A phenylalanine on a helix, with an arginine, two lysines and a glutamine close by, is the landmark of this site on 50S ribosomal protein L22 from unclassified Mycoplasmatales. The binder is a nanobody, numbered sequentially rather than by an antibody scheme. All structures and binding outcomes here are computed, not measured.

Target sequence: MESIIIKSSQIAISPQKLNLVAEIVRSTKEKGLYHSLKILSFLPKKGGRILFKLLQGVTKSLEKQKIENVYLRKIEINQGKVQKNIMYRAKGRADKIRKRYSLVKLYLTYA

Starting nanobody: QVQLQESGGGLVQPGGSLRLSCAASGTDKLSFLVGWYRQAPGKERELVASIDVYDDTDYAESVEGRFTISRDNVKNTLYLQMNSLKPEDTAMYYCRDYYRNSWGQGTQVTVSS

At the start, the binder's Phe32, Val53 and Tyr54 surround that landmark, the target's Phe52. The binder's Asp52, Asp56 and Asp58 pair with target lysines and Arg49, while its Leu33, Tyr98 and Tyr99 lie against target Thr59. Each trial mutates the binder and is compared with the baseline, the best design so far, initially this one.

## Trial 1

The variant with Asp56 to Asn and Tyr98 to Arg is predicted to have reduced affinity. It cannot be placed reliably on the target. Asn56 lacks the charge that pairs CDR2 with target Arg49 and Lys53, and Arg98 brings positive charge to a CDR3 position beside target Lys60. Either could be responsible.

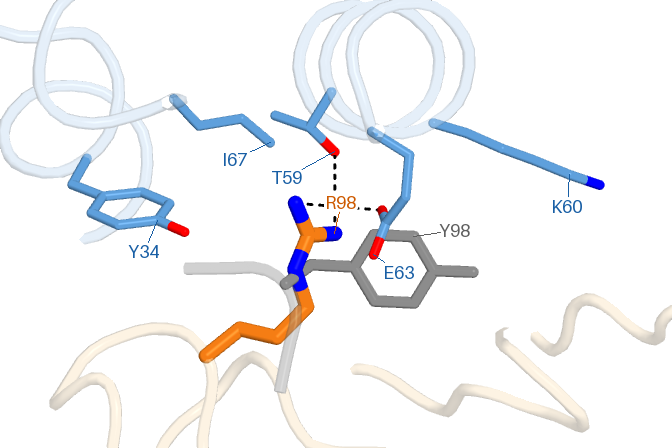
Tyr98 to Arg near target Thr59, Lys60 and Glu63, with the old side chain gray, the new one orange and target residues blue. Here and below, any dashes link polar atoms that lie close in one sampled model; only those that persist from model to model count as bonds in the text.

## Trial 2

For Leu33 to Asn, Tyr54 to Gln and Arg96 to His, predicted binding moves downward. No dependable complex emerges. In the baseline, Leu33 rests against target Gln56, Thr59 and Lys60, and Tyr54 against target Arg49 and Phe52, so smaller polar replacements plausibly cover less surface. Arg96 only grazes the region around target Glu63.

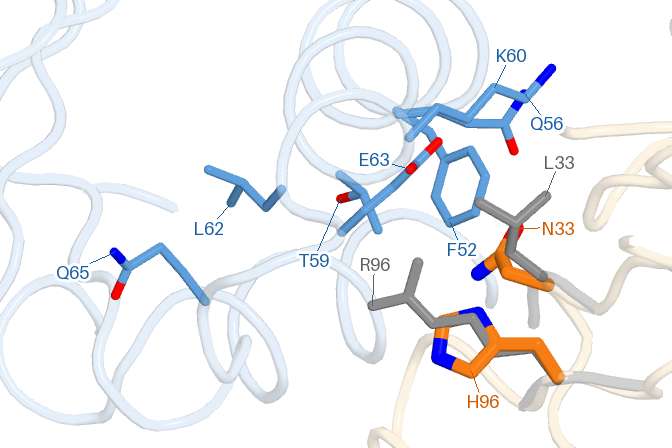
Leu33 to Asn and Arg96 to His, overlaid on the baseline pose near target Gln56, Thr59, Lys60 and Glu63.

## Trial 3

Leu33 to Lys with Val53 to Glu seems to diminish predicted affinity. The binding mode becomes uncertain. Both mutations put charge where a hydrophobic side chain meets the target, Lys33 near its Lys60 and Glu53 beside its Phe52.

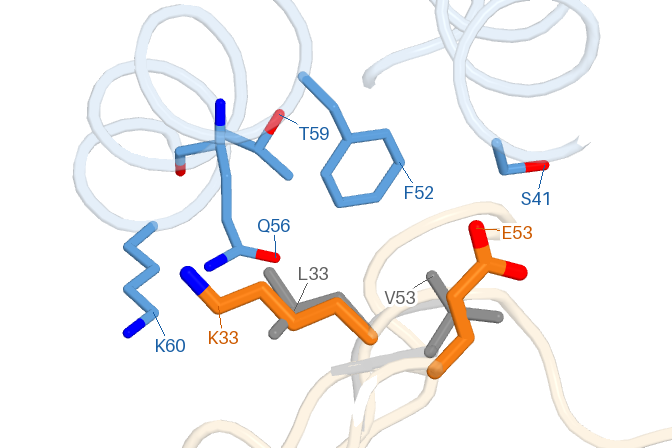
Leu33 to Lys and Val53 to Glu, overlaid on the baseline pose near target Phe52, Gln56 and Lys60.

## Trial 4

Here the mutation is Leu33 to Lys alone, and modelled binding worsens. This CDR1 change is enough to unsettle the complex without Glu53. Lost hydrophobic contact and repulsion from target Lys60 are both reasonable explanations.

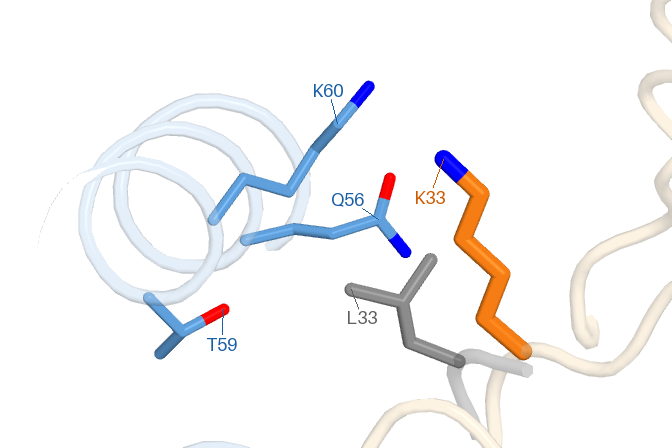
Leu33 to Lys beside target Gln56, Thr59 and Lys60.

## Trial 5

Tyr54 to Gln with Asp56 to Glu is computed to be an affinity-reducing change. The variant finds no convincing position. Glu56 keeps the negative charge facing target Arg49 and Lys53 but holds it farther out, while Gln54 removes the ring beside target Phe52. Their effects cannot be separated.

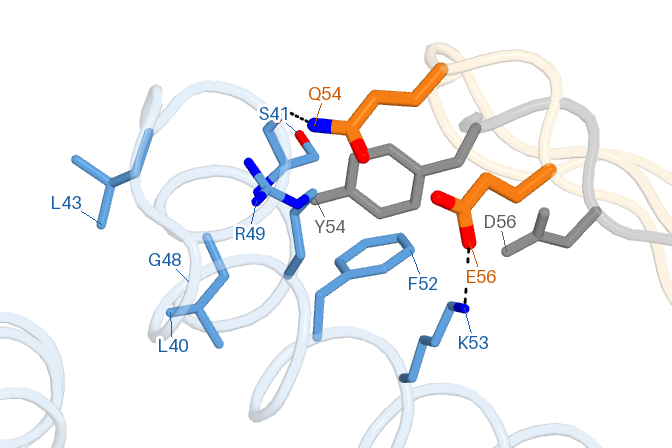
Tyr54 to Gln and Asp56 to Glu near target Arg49, Phe52 and Lys53.

## Trial 6

With Phe32 to Leu, Asp52 to Asn and Tyr99 to Phe, the predicted direction of binding is upward. Leu32 in CDR1 keeps target Tyr34, Lys38 and Phe52, and trades Ser41 for the hydrophobic Leu37. Asn52 in CDR2 gives up the salt bridge to target Lys53, but retains the hydrogen bond to Gln56 and now meets Phe52. Phe99 in CDR3 keeps the tyrosine's partners, target Tyr34, Leu37, Thr59 and Ile67.

A better fit to this largely nonpolar surface may explain the gain, though no single mutation can be credited. All three enter the baseline.

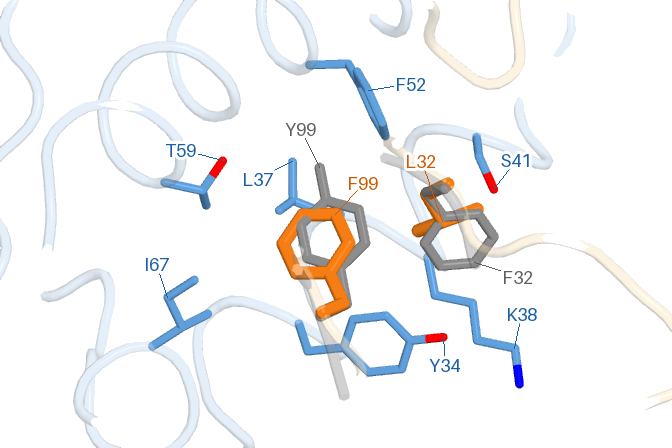
Phe32 to Leu and Tyr99 to Phe among target Tyr34, Leu37, Lys38, Phe52 and Ile67.

## Trial 7

Asn52 to Ile, Tyr54 to Gln and Asp56 to Lys together seem to diminish predicted affinity sharply. No trustworthy arrangement results. Ile52 cannot make the side-chain hydrogen bond to target Gln56, Gln54 lacks the ring, and Lys56 would face target Arg49 with a like charge.

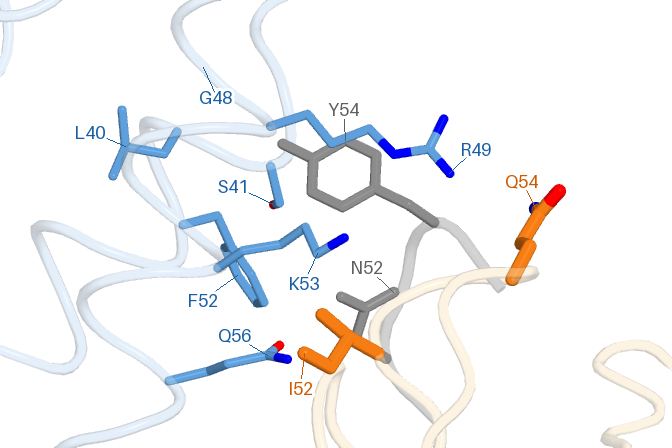
Tyr54 to Gln and Asn52 to Ile, overlaid on the baseline pose near target Arg49, Phe52 and Gln56.

## Trial 8

Next come Asn52 to Leu and Tyr98 to Phe, and modelled binding worsens greatly. The complex is unresolved. Leucine is close to asparagine in size but has no amide for target Gln56, which looks the likelier cause. Phe98, beside target Lys60, loses only a hydroxyl, although it may also contribute.

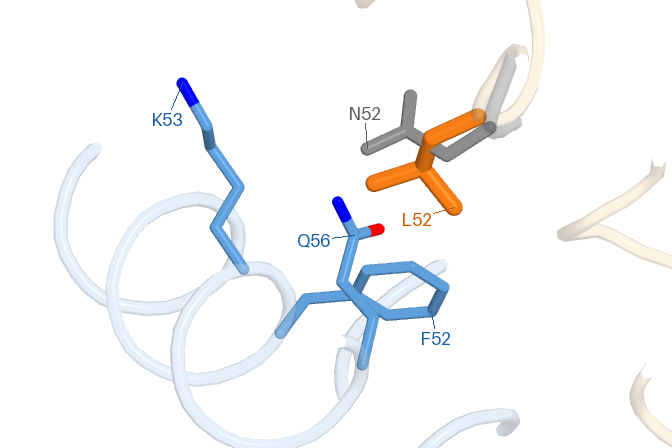
Asn52 to Leu, overlaid on the baseline pose beside target Phe52, Lys53 and Gln56.

## Trial 9

The variant with Leu32 to Asn and Tyr54 to Glu has much lower predicted affinity. Its placement is unreliable. Both original residues touch target Phe52, and an amide and a carboxylate are probably poor substitutes there. Having target Arg49 nearby as a possible partner for Glu54 does not rescue the pair.

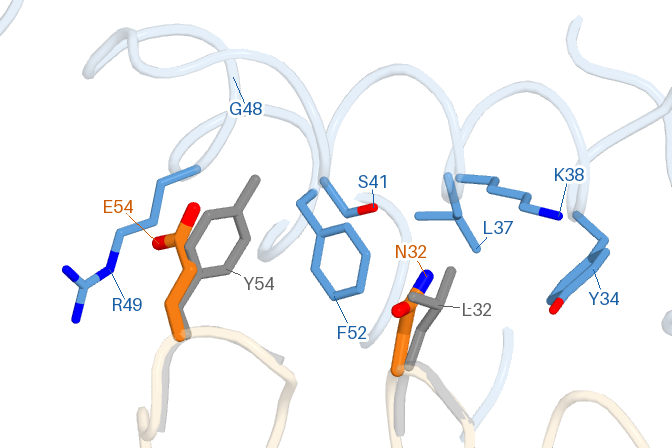
Tyr54 to Glu and Leu32 to Asn, overlaid on the baseline pose near target Leu37, Arg49 and Phe52.

## Trial 10

For Lys29 to Glu and Tyr54 to Phe, computed binding moves upward. Phe54 loses the tyrosine's hydrogen bond to the backbone of target Leu40, but stays against Arg49 and Phe52 and adds Ser41, suggesting that the ring matters more than the hydroxyl. The binder's Leu33 and Tyr98 also gain contact with target Thr59.

Position 29 in CDR1 has no consistent partner before or after, though a negative charge may suit this lysine-rich target. Both mutations join the baseline.

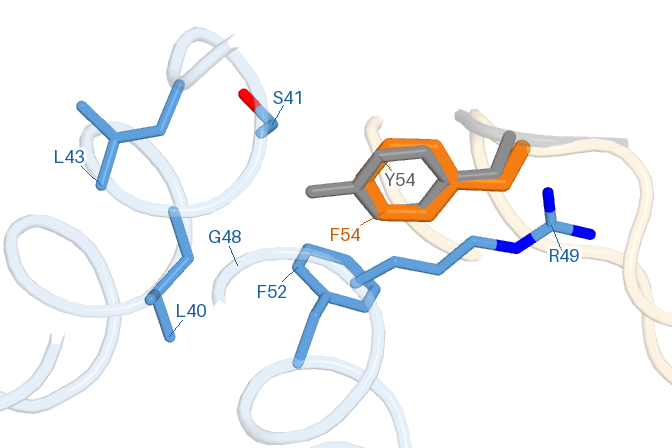
Tyr54 to Phe among target Leu40, Ser41, Arg49 and Phe52.

## Trial 11

Leu32 to Ile with Tyr98 to Met seems to diminish predicted affinity greatly. Ile32 exchanges target Tyr34 for Ser41, and Met98 only brushes target Thr59 and Ile67. The binder's Leu47 picks up target Lys60, but its Leu33 and Ser50 lose that residue, and its Val53 leaves target Phe52. These conservative mutations appear to shift the wider fit.

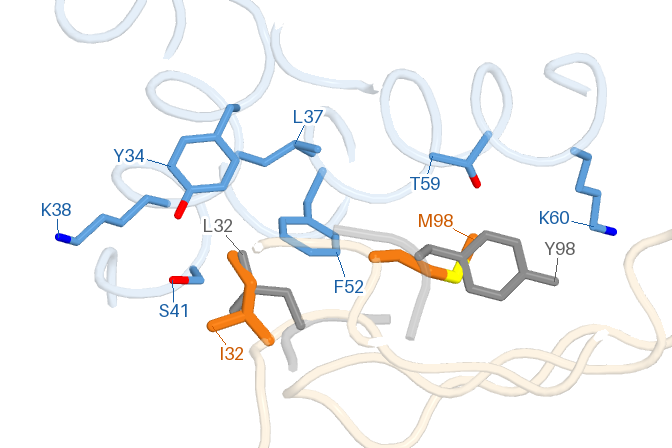
Leu32 to Ile and Tyr98 to Met near target Tyr34, Phe52, Thr59 and Lys60.

## Trial 12

This trial tests Asp56 to Trp alone, and modelled binding worsens greatly. The indole lies against target Arg49 and Lys53, but the salt bridge to Arg49 is gone, and the binder's Leu33 loses target Thr59. Bulk apparently cannot replace a carboxylate at this basic patch.

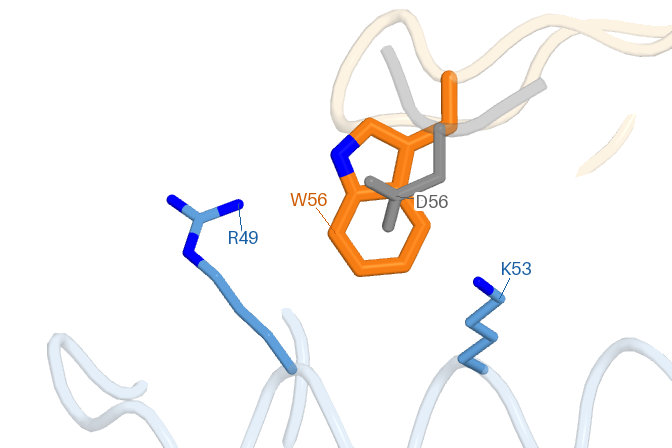
Asp56 to Trp beside target Arg49 and Lys53.

## Trial 13

Asn52 to Asp, Phe54 to Val and Asp56 to Thr are predicted to be a strongly affinity-reducing combination. No clear binding mode remains. Asp52 restores the starting residue, but Val54 offers target Phe52 much less surface and Thr56 cannot form a salt bridge with target Arg49.

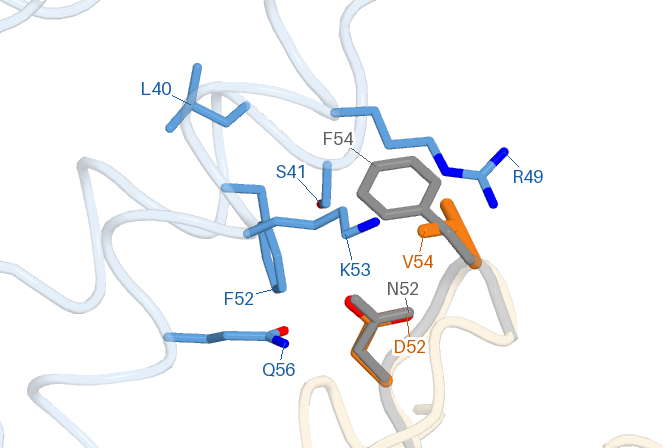
Phe54 to Val and Asn52 to Asp, overlaid on the baseline pose near target Arg49, Phe52, Lys53 and Gln56.

## Trial 14

With Val53 to His and Arg96 to Tyr, the computed direction of binding is steeply downward. The model cannot settle on a complex. Histidine may be too large or polar for the valine's place against target Phe52, and Tyr96 removes a positive charge lying loosely near target Glu63.

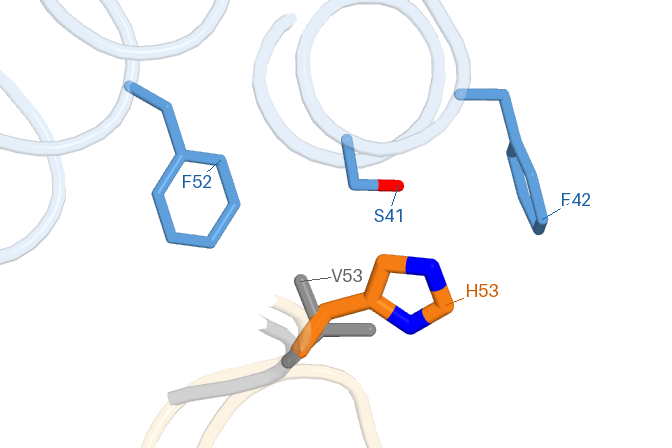
Val53 to His near target Ser41, Phe42 and Phe52.

## Trial 15

Tyr98 to Ile seems to enhance predicted affinity. The smaller side chain keeps target Thr59 and releases Lys60. The binder's Leu33 loses both of these, and its Ser50 loses the hydrogen bond to Lys60, while its Asp56 regains a salt bridge with target Lys53. A compact, branched residue may let the nanobody settle toward the Arg49 and Lys53 patch. Ile98 goes into the baseline.

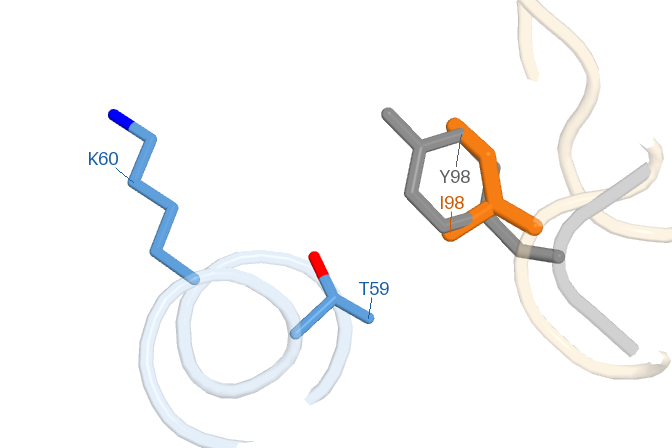
Tyr98 to Ile beside target Thr59 and Lys60.

## Trial 16

The mutations here are Leu30 to Glu and Asn52 to Tyr, and modelled binding worsens greatly. The variant has no well-defined position. Leu30 has no regular target partner, so suspicion falls on Tyr52, which puts a large ring where a small amide fits between target Phe52 and Gln56.

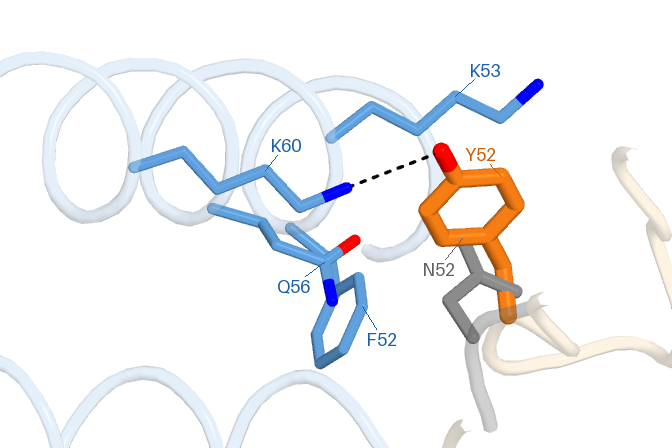
Asn52 to Tyr near target Phe52, Lys53, Gln56 and Lys60.

## Trial 17

The variant with Phe54 to Gln, Arg96 to Gln and Phe99 to Leu is computed to have far lower affinity. It cannot be positioned with confidence. It removes the ring beside target Phe52, the charge near target Glu63, and the ring that spans target Tyr34, Leu37, Thr59 and Ile67. Any of these losses could matter.

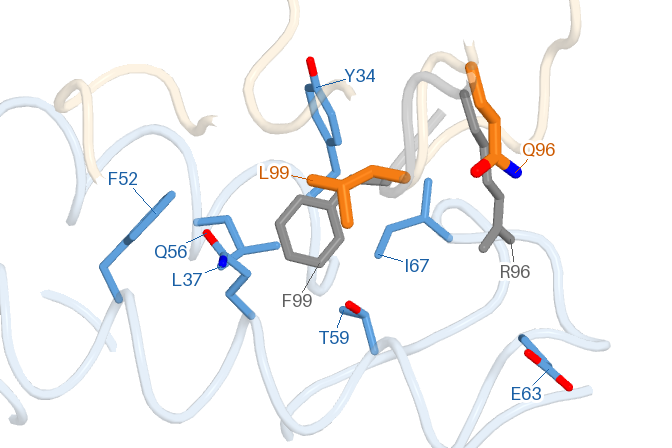
Phe99 to Leu and Arg96 to Gln near target Tyr34, Leu37, Thr59, Glu63 and Ile67.

## Trial 18

For Ser31 to Leu and Asp55 to Gly, predicted binding moves upward. Neither position touches the target consistently before or after, so direct contacts do not explain the gain. Elsewhere, the binder's Phe99 adds target Gln56 and its Arg100 reaches target Tyr34, perhaps through a change in loop shape. The baseline takes both mutations.

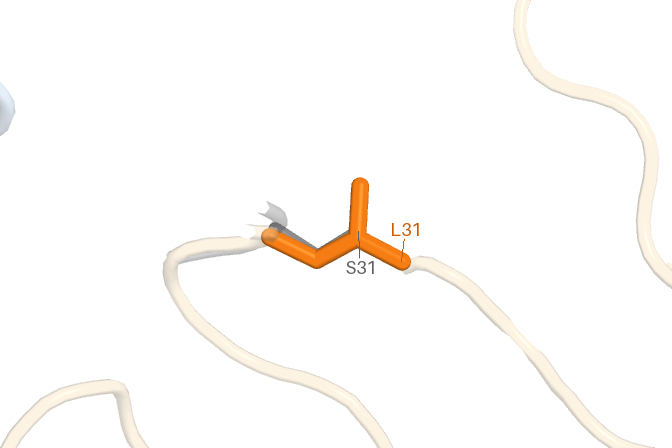
Ser31 to Leu, with no target residue close enough to be drawn.

## Trial 19

Phe54 to Leu with Arg96 to Leu seems to diminish predicted affinity sharply. Leu54 keeps target Ser41, Arg49 and Phe52 as neighbours, but Leu96 loses the salt bridge that Arg96 now makes with target Glu63. The binder's Leu32 also leaves target Phe52, and its Ile98 leaves Thr59. The missing ring, the missing charge or both may loosen the interface.

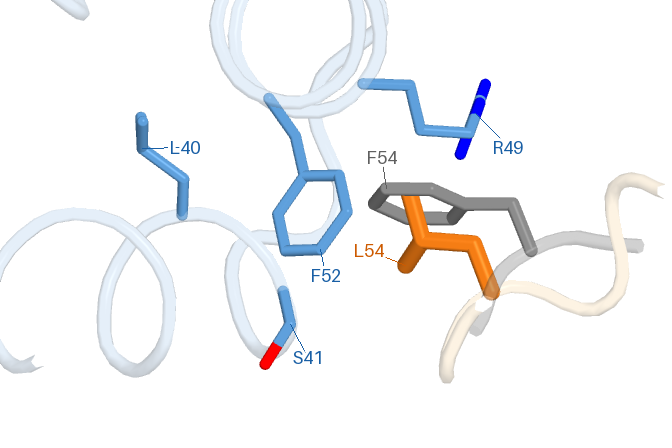
Phe54 to Leu among target Leu40, Ser41, Arg49 and Phe52.

## The final design

The best design is the baseline from trial 18: QVQLQESGGGLVQPGGSLRLSCAASGTDELLLLVGWYRQAPGKERELVASINVFGDTDYAESVEGRFTISRDNVKNTLYLQMNSLKPEDTAMYYCRDIFRNSWGQGTQVTVSS

It carries Lys29 to Glu, Ser31 to Leu, Phe32 to Leu, Asp52 to Asn, Tyr54 to Phe, Asp55 to Gly, Tyr98 to Ile and Tyr99 to Phe. It is predicted to bind far better than the start, with a confidently modelled interface in which its Glu29 forms a salt bridge to target Lys38.

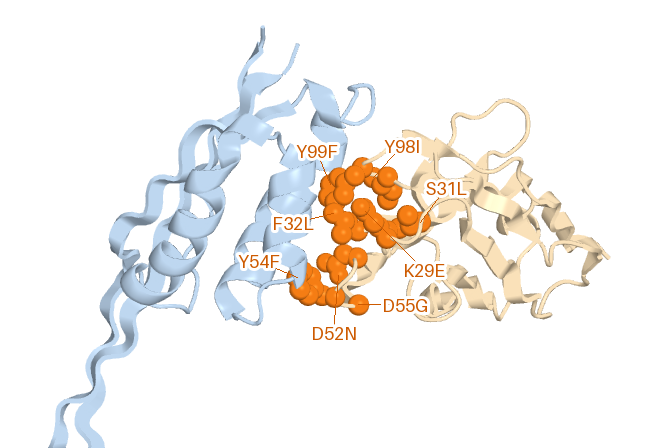
The final complex, with the target pale blue, the binder pale orange and side chains that differ from the start as orange spheres.

## What the target wants

The predictions favor hydrophobic cover around target Phe52, from the binder's Leu32, Val53 and Phe54. They also favor Phe99 across target Tyr34, Leu37 and Ile67, a compact Ile98 against Thr59, and Leu33 beside Gln56. Binder position 52 does best with a small side chain that can hydrogen bond to target Gln56, here asparagine.

Around this core, the favored charges complement the target: binder Asp56 for Arg49 and Lys53, Arg96 for Glu63, and possibly Glu29 for Lys38.

The predictions argue against polar or charged residues at binder positions 32, 33, 53 and 54, losing the ring at 54, large or purely hydrophobic residues at 52, and replacing Asp56 or Arg96. Only Leu33 to Lys and Asp56 to Trp are shown to be unfavorable on their own, so the other cautions are inferred from combined mutations.